Target, bacterial PBS lyase: MRYQQSAPMSRSEAETSLQSGDVESICETMVSLAFHDPDLEWVQEQCLMLSSHSDPRVRSVAATCLGHLARIHGNLDLTRVLPCLKALLLDSLTAGYAETALSDIRIFVHPLD

Starting antibody Fv, with heavy and light chains each numbered sequentially: VH: EVQLVQSGAEVKKPGSSVKVSCKASGGTSSVPLDSWVRQAPGQGLEWMGGILSYNGKTNYAQKFQGRVTITADESTSTAYMELSSLRSEDTAVYYCARLEVPLDSIFITPASWGQGTLVTVSS VL: NFMLTQPHSVSESPGKTVTISCTRSSGSIGDSFVYWYQQRPGSAPTTVIYRNNKRPSGVPDRFSGSIDSSSNSASLTISGLKTEDEADYYCQSSEGGGGPGVFGGGTKLTVL

Structure prediction before any mutation:
Amino acid sequence: MRYQQSAPMSRSEAETSLQSGDVESICETMVSLAFHDPDLEWVQEQCLMLSSHSDPRVRSVAATCLGHLARIHGNLDLTRVLPCLKALLLDSLTAGYAETALSDIRIFVHPLD
Amino acid sequence: EVQLVQSGAEVKKPGSSVKVSCKASGGTSSVPLDSWVRQAPGQGLEWMGGILSYNGKTNYAQKFQGRVTITADESTSTAYMELSSLRSEDTAVYYCARLEVPLDSIFITPASWGQGTLVTVSS
Amino acid sequence: NFMLTQPHSVSESPGKTVTISCTRSSGSIGDSFVYWYQQRPGSAPTTVIYRNNKRPSGVPDRFSGSIDSSSNSASLTISGLKTEDEADYYCQSSEGGGGPGVFGGGTKLTVL
Repeated sequence: MRYQQSAPMSRSEAETSLQSGDVESICETMVSLAFHDPDLEWVQEQCLMLSSHSDPRVRSVAATCLGHLARIHGNLDLTRVLPCLKALLLDSLTAGYAETALSDIRIFVHPLD
Repeated sequence: EVQLVQSGAEVKKPGSSVKVSCKASGGTSSVPLDSWVRQAPGQGLEWMGGILSYNGKTNYAQKFQGRVTITADESTSTAYMELSSLRSEDTAVYYCARLEVPLDSIFITPASWGQGTLVTVSS
Repeated sequence: NFMLTQPHSVSESPGKTVTISCTRSSGSIGDSFVYWYQQRPGSAPTTVIYRNNKRPSGVPDRFSGSIDSSSNSASLTISGLKTEDEADYYCQSSEGGGGPGVFGGGTKLTVL
């Protein structure tokens, strides 16, 4: 398998992909948005909405992308994001991804002593 | 430590509905998953469903889909389970149980259990 | 959906070790969180193991949980068996999609 860097995507392309019902397309789109779209509030909102998706792969990518946003922007709406990630800890299929995202938040948004 | 206190025993006629409450107290701020489990006389534990109160998402066991409704009221820290179209085989002790992740932690707490609510369905 | 199968009953002498199995019929036991509950007659269940192998505060360290992927099962092991351990024991695993779900049928432990 070859490593590939995600490419930037227009907002219109992203919105089309997020509505497609194709899990792989949705996950690729979320990763592209997390890395390339400068609108933290909008991308964070997409992650929060997808965190309750029926497919656990989508929920896991949503968690991972919240961690990416923490690293890239150094800020998140923790009042909304923390309950979302903690709920994903209760699901064995997503718990590992949620733990990683919470670790990223601790490091990049508000490190604890 | 969280304590779960359930509403009192009920006697119901076939065809009616019952709504059992489960109030949490003594805990800290957390993200809870509240579940409902029943136990018929002499029988094992049977999972009915659960709710994540922060977003209202529910999951129900297939056996109870369509007859059970689980709700939560965050302002009173109370979860509810309503079972409709009652039959005699619904006679059981109904338990609530809570798993949670405290807001100041990344660790799931062990399940806490309510004391149980006996629901008797008889003509 | 899947089922969790436990032996109906087990018995062993005080001071000995007992293992209660919980076998999953389909899907992988390793992809779920497994919980173990103890229930004495007339009482609500209490948690003795959560998240596969973790003990709540107050549960003696002679209680342990494990997962065996090759047999697709979880196990509760109680060493140094005491008469107070006599109870029904239930395993639980999720059906997928989050949260606790399916219970095993329960195992009556008798301490002779």

All structures and binding effects described here were computed rather than measured, and experiments might show otherwise.

## Variant 1: heavy L33V

Heavy L33V, in CDR-H1, was predicted to be deleterious relative to the starting design. The leucine had only grazed target L90, whereas the shorter, β-branched valine packed against it. However, heavy Y54 lost its packing on target A87, suggesting that the closer fit came at a cost nearby. The starting design remained the reference.

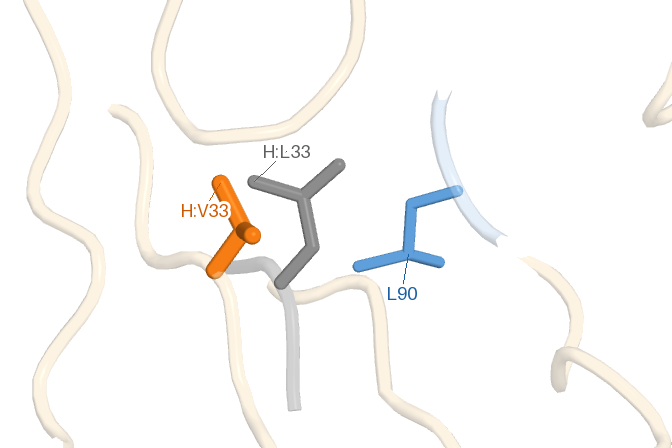
Heavy L33V beside target L90, with the old side chain in gray, the new one in orange and the target in blue. Dashes in these pictures mark polar contacts in a single prediction; the text counts only contacts that most of the models share.

## Variant 2: heavy I108V

In CDR-H3, heavy I108V was predicted to stabilize the complex. Isoleucine had rested on target L90 alone, while valine contacted both L89 and L90. Removing one carbon kept the side chain hydrophobic and may have let it sit more snugly against this leucine pair on the target helix. The variant became the reference.

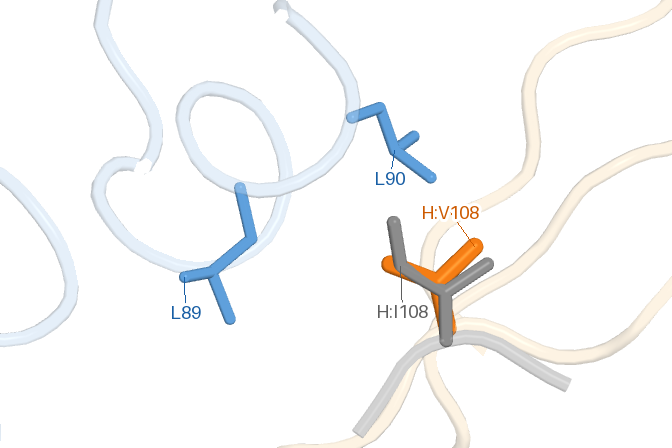
Heavy I108V with target L89 and L90.

## Variant 3: heavy V31Y

Heavy V31Y produced a large predicted loss and was not retained. In the reference, this CDR-H1 valine lay against target P83, K86 and A87, which span one turn of a helix. With tyrosine, the complex could not be modelled with confidence. The aromatic ring was probably too bulky for a position so close to the helix surface.

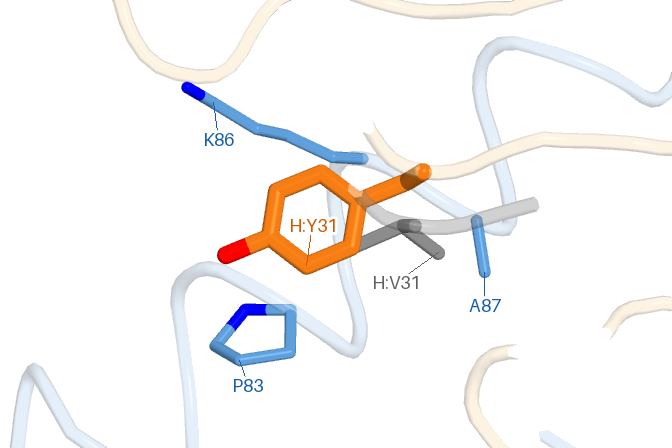
Heavy V31Y with target P83, K86 and A87.

## Variant 4: light G97Y

The CDR-L3 substitution light G97Y was predicted to be neutral. Glycine had made only marginal contact with target D91, whereas tyrosine packed against target S52, R59 and D91. The cost of shielding these polar residues from water, or of giving up a flexible glycine, may have offset the added contact. The reference was unchanged.

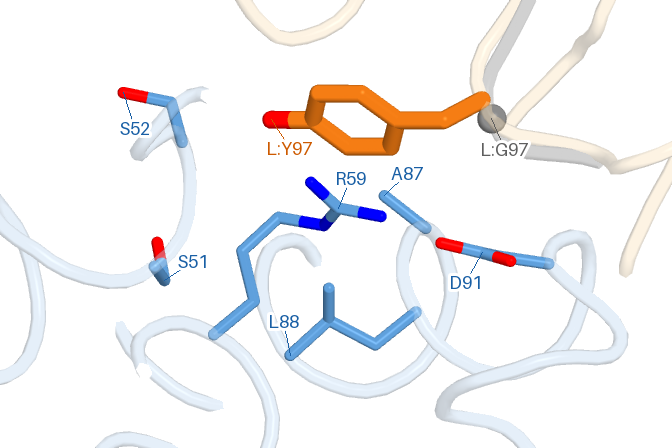
Light G97Y among target residues including S52, R59 and D91.

## Variant 5: heavy S29A and L33F

Together, heavy S29A and L33F were predicted to destabilize the complex strongly. Neither CDR-H1 residue had been prominent at the interface: heavy S29 had no persistent target contact, and heavy L33 only brushed target L90. The variant nevertheless yielded no reliable binding geometry. An altered loop shape was one possible cause, but the loss could not be assigned to either substitution, and neither was kept.

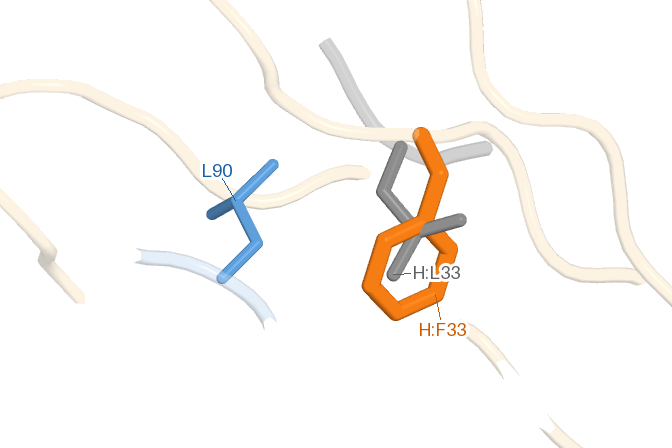
Heavy L33F near target L90, with the variant superimposed on the pose of the reference.

## Variant 6: heavy Y54R

Heavy Y54R, in CDR-H2, was expected to hurt binding severely. Tyrosine had covered target P83, C84 and A87, a largely nonpolar patch, and the placement of the Fv became uncertain with arginine. A flexible, charged side chain presumably could not reproduce the fit of the phenolic ring on that surface. Tyrosine was retained.

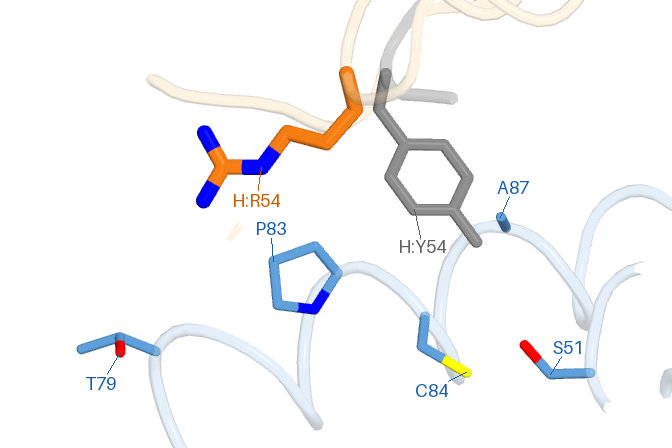
Heavy Y54R with target S51, T79, P83, C84 and A87.

## Variant 7: heavy P32T

The modelled interface improved with heavy P32T. Both proline and threonine at this CDR-H1 position made only glancing contact with target L90, so direct contacts did not explain the gain. Releasing the backbone constraint of proline may have helped the loop position the adjacent heavy V31. This variant, which also carried heavy I108V, became the reference.

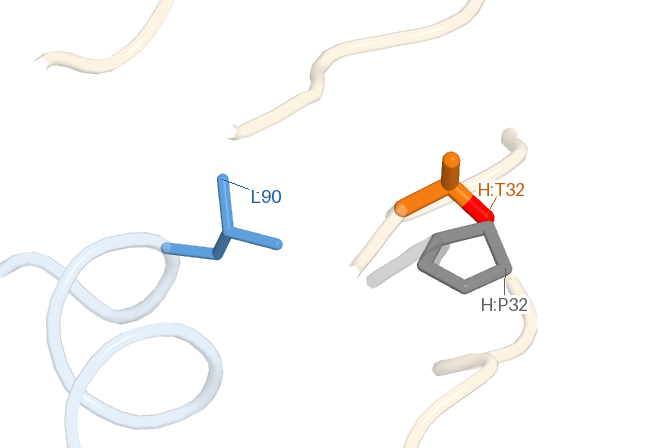
Heavy P32T near target L90.

## Variant 8: heavy L33F

As a single substitution, heavy L33F was predicted to have little effect and was not adopted. Phenylalanine, like leucine, stayed at the fringe of target L90, indicating that there was room for an aromatic ring. The contrast with variant 5 might implicate heavy S29A in that loss, although the reference had since acquired heavy P32T, which could also have made the ring easier to accommodate.

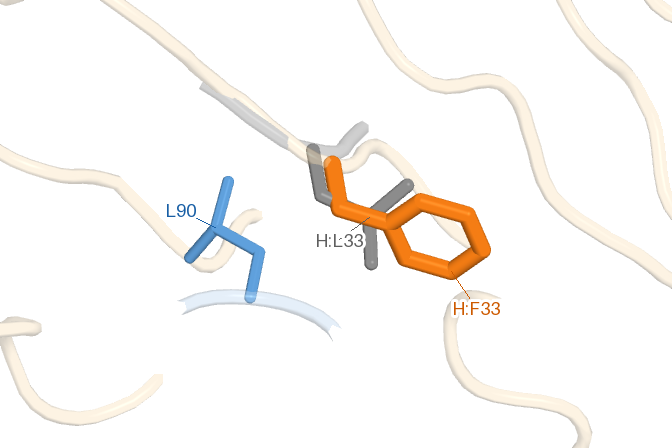
Heavy L33F beside target L90.

## Variant 9: heavy L33N and light S94Y

Combining heavy L33N with light S94Y was predicted to be strongly deleterious. Asparagine kept the marginal contact with target L90. In CDR-L3, serine had skimmed target S92, but tyrosine found no lasting partner on the target. Backbone hydrogen bonds appeared between light D31, S32 and F33 and target S92, yet evidently did not compensate. The contacts did not reveal which substitution was responsible, and both were dropped.

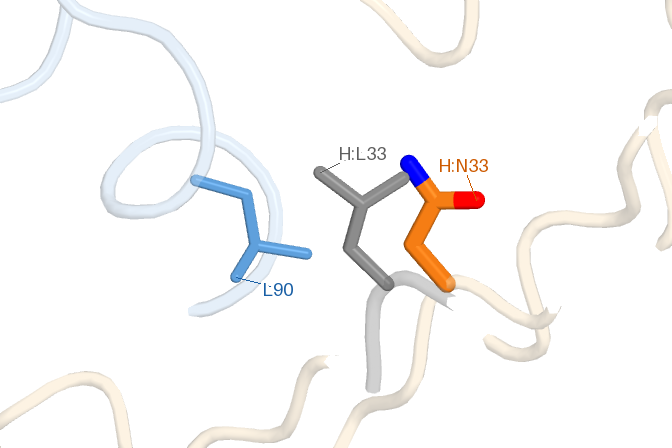
Heavy L33N near target L90.

## Variant 10: light S94Q

Light S94Q gave a predicted loss, leaving the reference in place. Glutamine did not preserve the serine's slight contact with target S92. Elsewhere, light G30 and D31 gained backbone hydrogen bonds to target S92 and heavy L103 packed against target P83, while heavy L52 lost contact with target A87. Together with variant 9, this suggested that larger residues at light position 94 fitted poorly and shifted the surrounding loops.

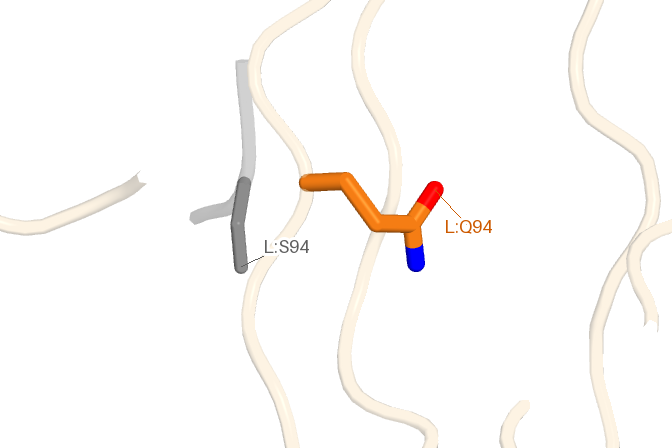
Light S94Q, with the reference superimposed on the new pose and no target residue close enough to be drawn.

## Variant 11: heavy V31D

Heavy V31D was predicted to destabilize the complex markedly and was discarded. Valine had packed against target P83, K86 and A87, whereas aspartate gave no dependable model of the bound state. Although a carboxylate could in principle pair with target K86, burying it against proline and alanine would probably carry a large desolvation penalty.

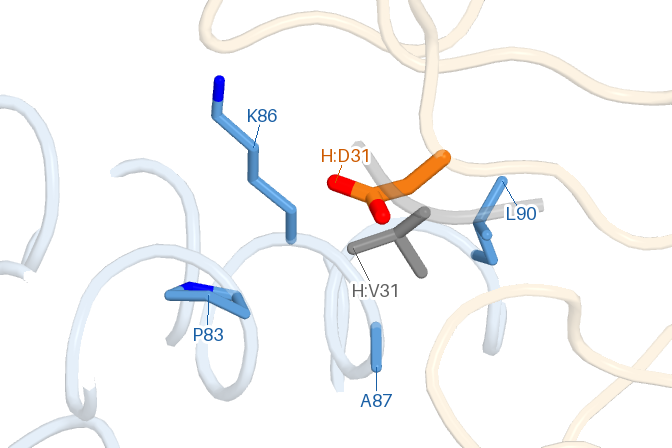
Heavy V31D with target P83, K86, A87 and L90.

## Variant 12: heavy V31L

With heavy V31L, the modelled interface deteriorated sharply. Leucine contacted the same target residues as valine: P83, K86 and A87. In addition, light D31 and S32 gained backbone hydrogen bonds to target S92, and light F33 gained packing on target D91. These contacts did not account for the loss, but the site may require the compact, β-branched shape of valine as well as its hydrophobicity. Valine was retained.

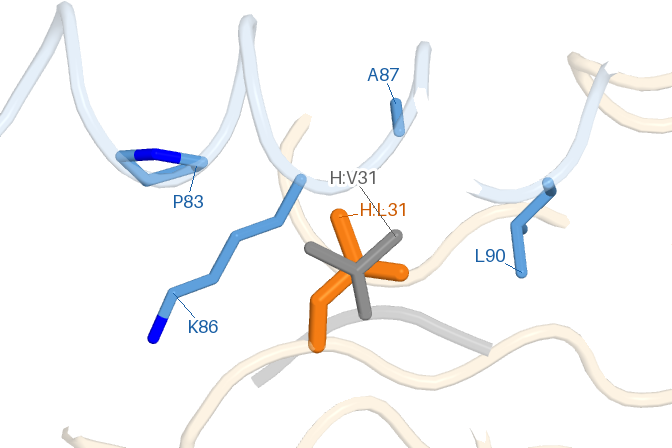
Heavy V31L beside target P83, K86, A87 and L90.

## Variant 13: heavy V101E and V108I

The CDR-H3 pair heavy V101E and V108I was expected to hurt binding substantially and was not carried forward. Glutamate occupied the valine's site against target K86, L89 and L90, placing a charge beside two leucines. The restored isoleucine at heavy position 108 no longer held steady contact with target L89 or L90. Heavy L103 gained packing on target P83 but lost its backbone hydrogen bond to target K86, and heavy I106 separated from target L102. Variant 2 suggested that the reversion contributed, while the effect of the glutamate was not isolated.

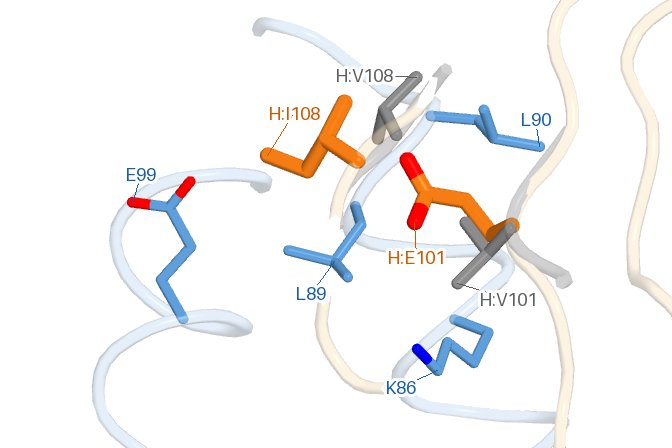
Heavy V101E and V108I with target K86, L89, L90 and E99.

## Variant 14: heavy V31Y

Heavy V31Y, now in the reference containing heavy P32T, was again predicted to be highly deleterious and was rejected. As in variant 3, replacing the valine that lay on target P83, K86 and A87 left no credible bound arrangement. Removing the neighbouring proline had apparently not made room for the ring.

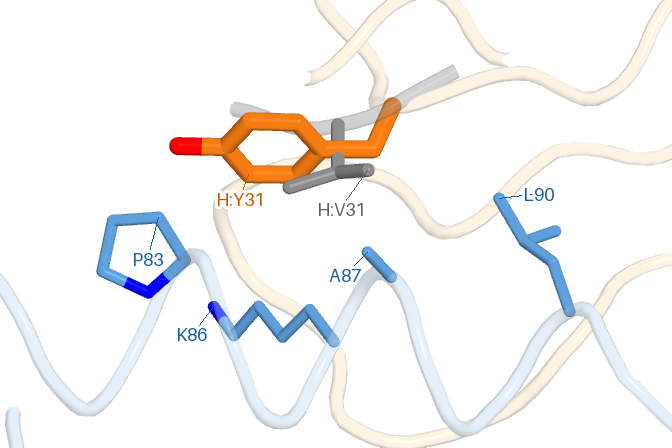
Heavy V31Y with target P83, K86, A87 and L90.

## Variant 15: heavy Y54F

A large predicted loss followed heavy Y54F, so the reference was kept. Phenylalanine preserved the packing on target P83, C84 and A87, leaving the result unexplained by contacts. Because the two residues differ only by a hydroxyl, that group may have influenced solvation or ring orientation, although no hydrogen bond from it to the target was identified.

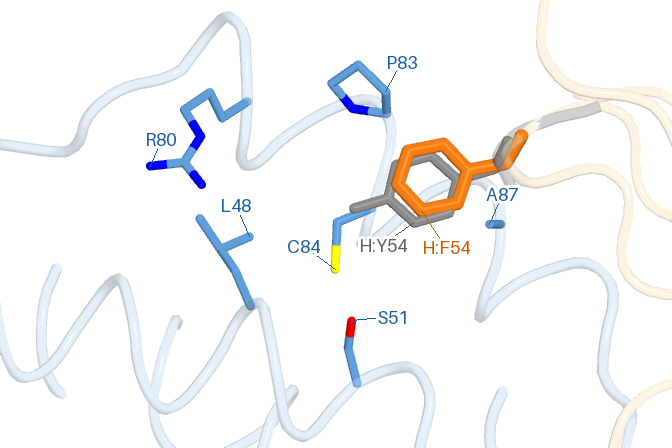
Heavy Y54F with target L48, S51, R80, P83, C84 and A87.

## Variant 16: light G96W

Light G96W, in CDR-L3, was predicted to destabilize the complex considerably. Glycine had lightly touched target L93, whereas tryptophan grazed target R59, L90 and D91 without packing firmly on any. Light D31 and F33 gained backbone hydrogen bonds to target S92. The bulky indole may have disturbed a turn suited to glycine while burying little surface in return. The substitution was not kept.

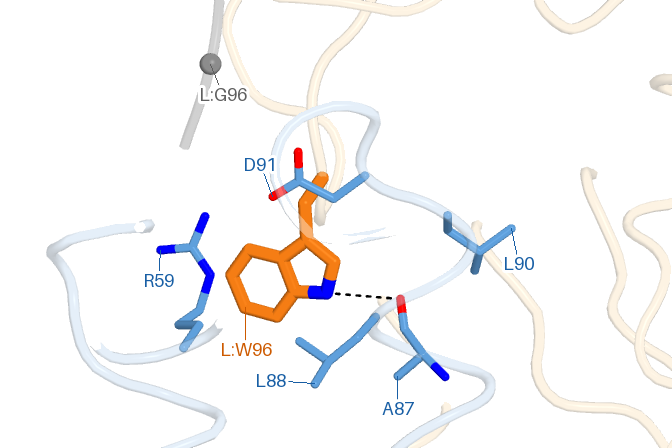
Light G96W near target residues including R59, L90 and D91, with the reference superimposed on the new pose.

## Variant 17: heavy L33Y and light G99L

Heavy L33Y together with light G99L was predicted to be strongly beneficial, and the variant became the reference. Tyrosine, like the leucine it replaced, only brushed target L90. In CDR-L3, where glycine had made no consistent contact, the new leucine packed against target L90 and D91. Heavy S30 also gained packing on target K86 and heavy I106 on target L112, while light D31 formed a backbone hydrogen bond to target S92. Added hydrophobic coverage of target L90 was a plausible source of the gain, but neither substitution was examined alone.

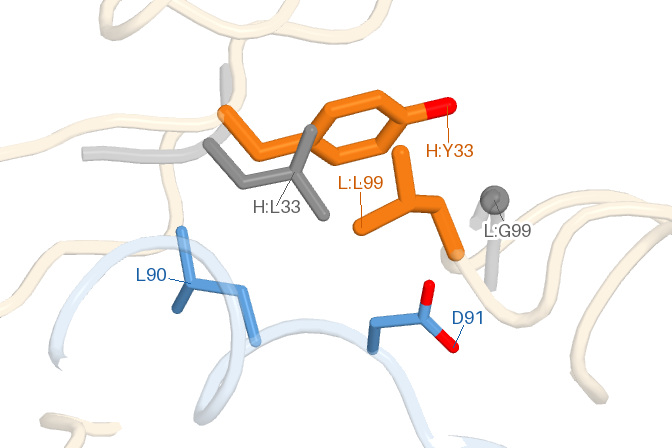
Light G99L and heavy L33Y with target L90 and D91.

## Final design and target preferences

The best design was variant 17, which combined heavy P32T, L33Y and I108V with light G99L. It showed a large predicted gain over the starting design, and its interface was modelled with confidence.

Final sequence: VH: EVQLVQSGAEVKKPGSSVKVSCKASGGTSSVTYDSWVRQAPGQGLEWMGGILSYNGKTNYAQKFQGRVTITADESTSTAYMELSSLRSEDTAVYYCARLEVPLDSIFVTPASWGQGTLVTVSS VL: NFMLTQPHSVSESPGKTVTISCTRSSGSIGDSFVYWYQQRPGSAPTTVIYRNNKRPSGVPDRFSGSIDSSSNSASLTISGLKTEDEADYYCQSSEGGGLPGVFGGGTKLTVL

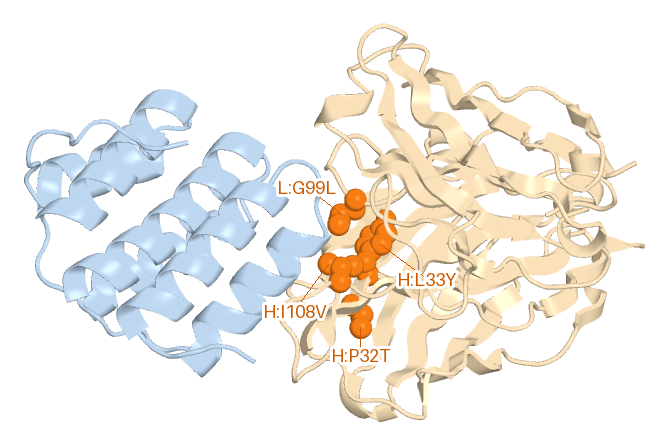
The final complex, with the target in pale blue, the binder in pale orange and side chains that differ from the starting design as orange spheres.

Overall, the predictions favored closely fitted hydrophobic contact along the target helix from P83 to L90. Around target P83 and A87, they preferred valine at heavy position 31 and tyrosine at heavy position 54, supported by heavy L52. Around target L90, they favored aliphatic side chains: heavy V101, valine over isoleucine at heavy position 108, and light L99 in combination with heavy Y33. Threonine was preferred to proline at heavy position 32. The CDR-H3 backbone at heavy P102, L103 and S105 hydrogen-bonded to target K86, and heavy I106 extended the packing to target L102 and L112.

Polar contacts bordered this core in the final model. Target S92 formed hydrogen bonds with light D31, S94 and G98 and, along with target A95, lay against light F33. Light R51 formed a salt bridge with target E99, and heavy N55 hydrogen-bonded to target S52. Heavy K57 sat near the like-charged target R59, a possible liability that was not tested.

The predictions argued against enlarging or charging heavy V31, replacing heavy Y54 even with phenylalanine, and adding bulk at light S94 or G96. Glutamate at heavy position 101 and asparagine at heavy position 33 were also suspect, although each appeared only in a paired substitution. Extra contacts alone were a poor guide, since additional hydrogen bonds to target S92 accompanied predicted losses as well as a gain.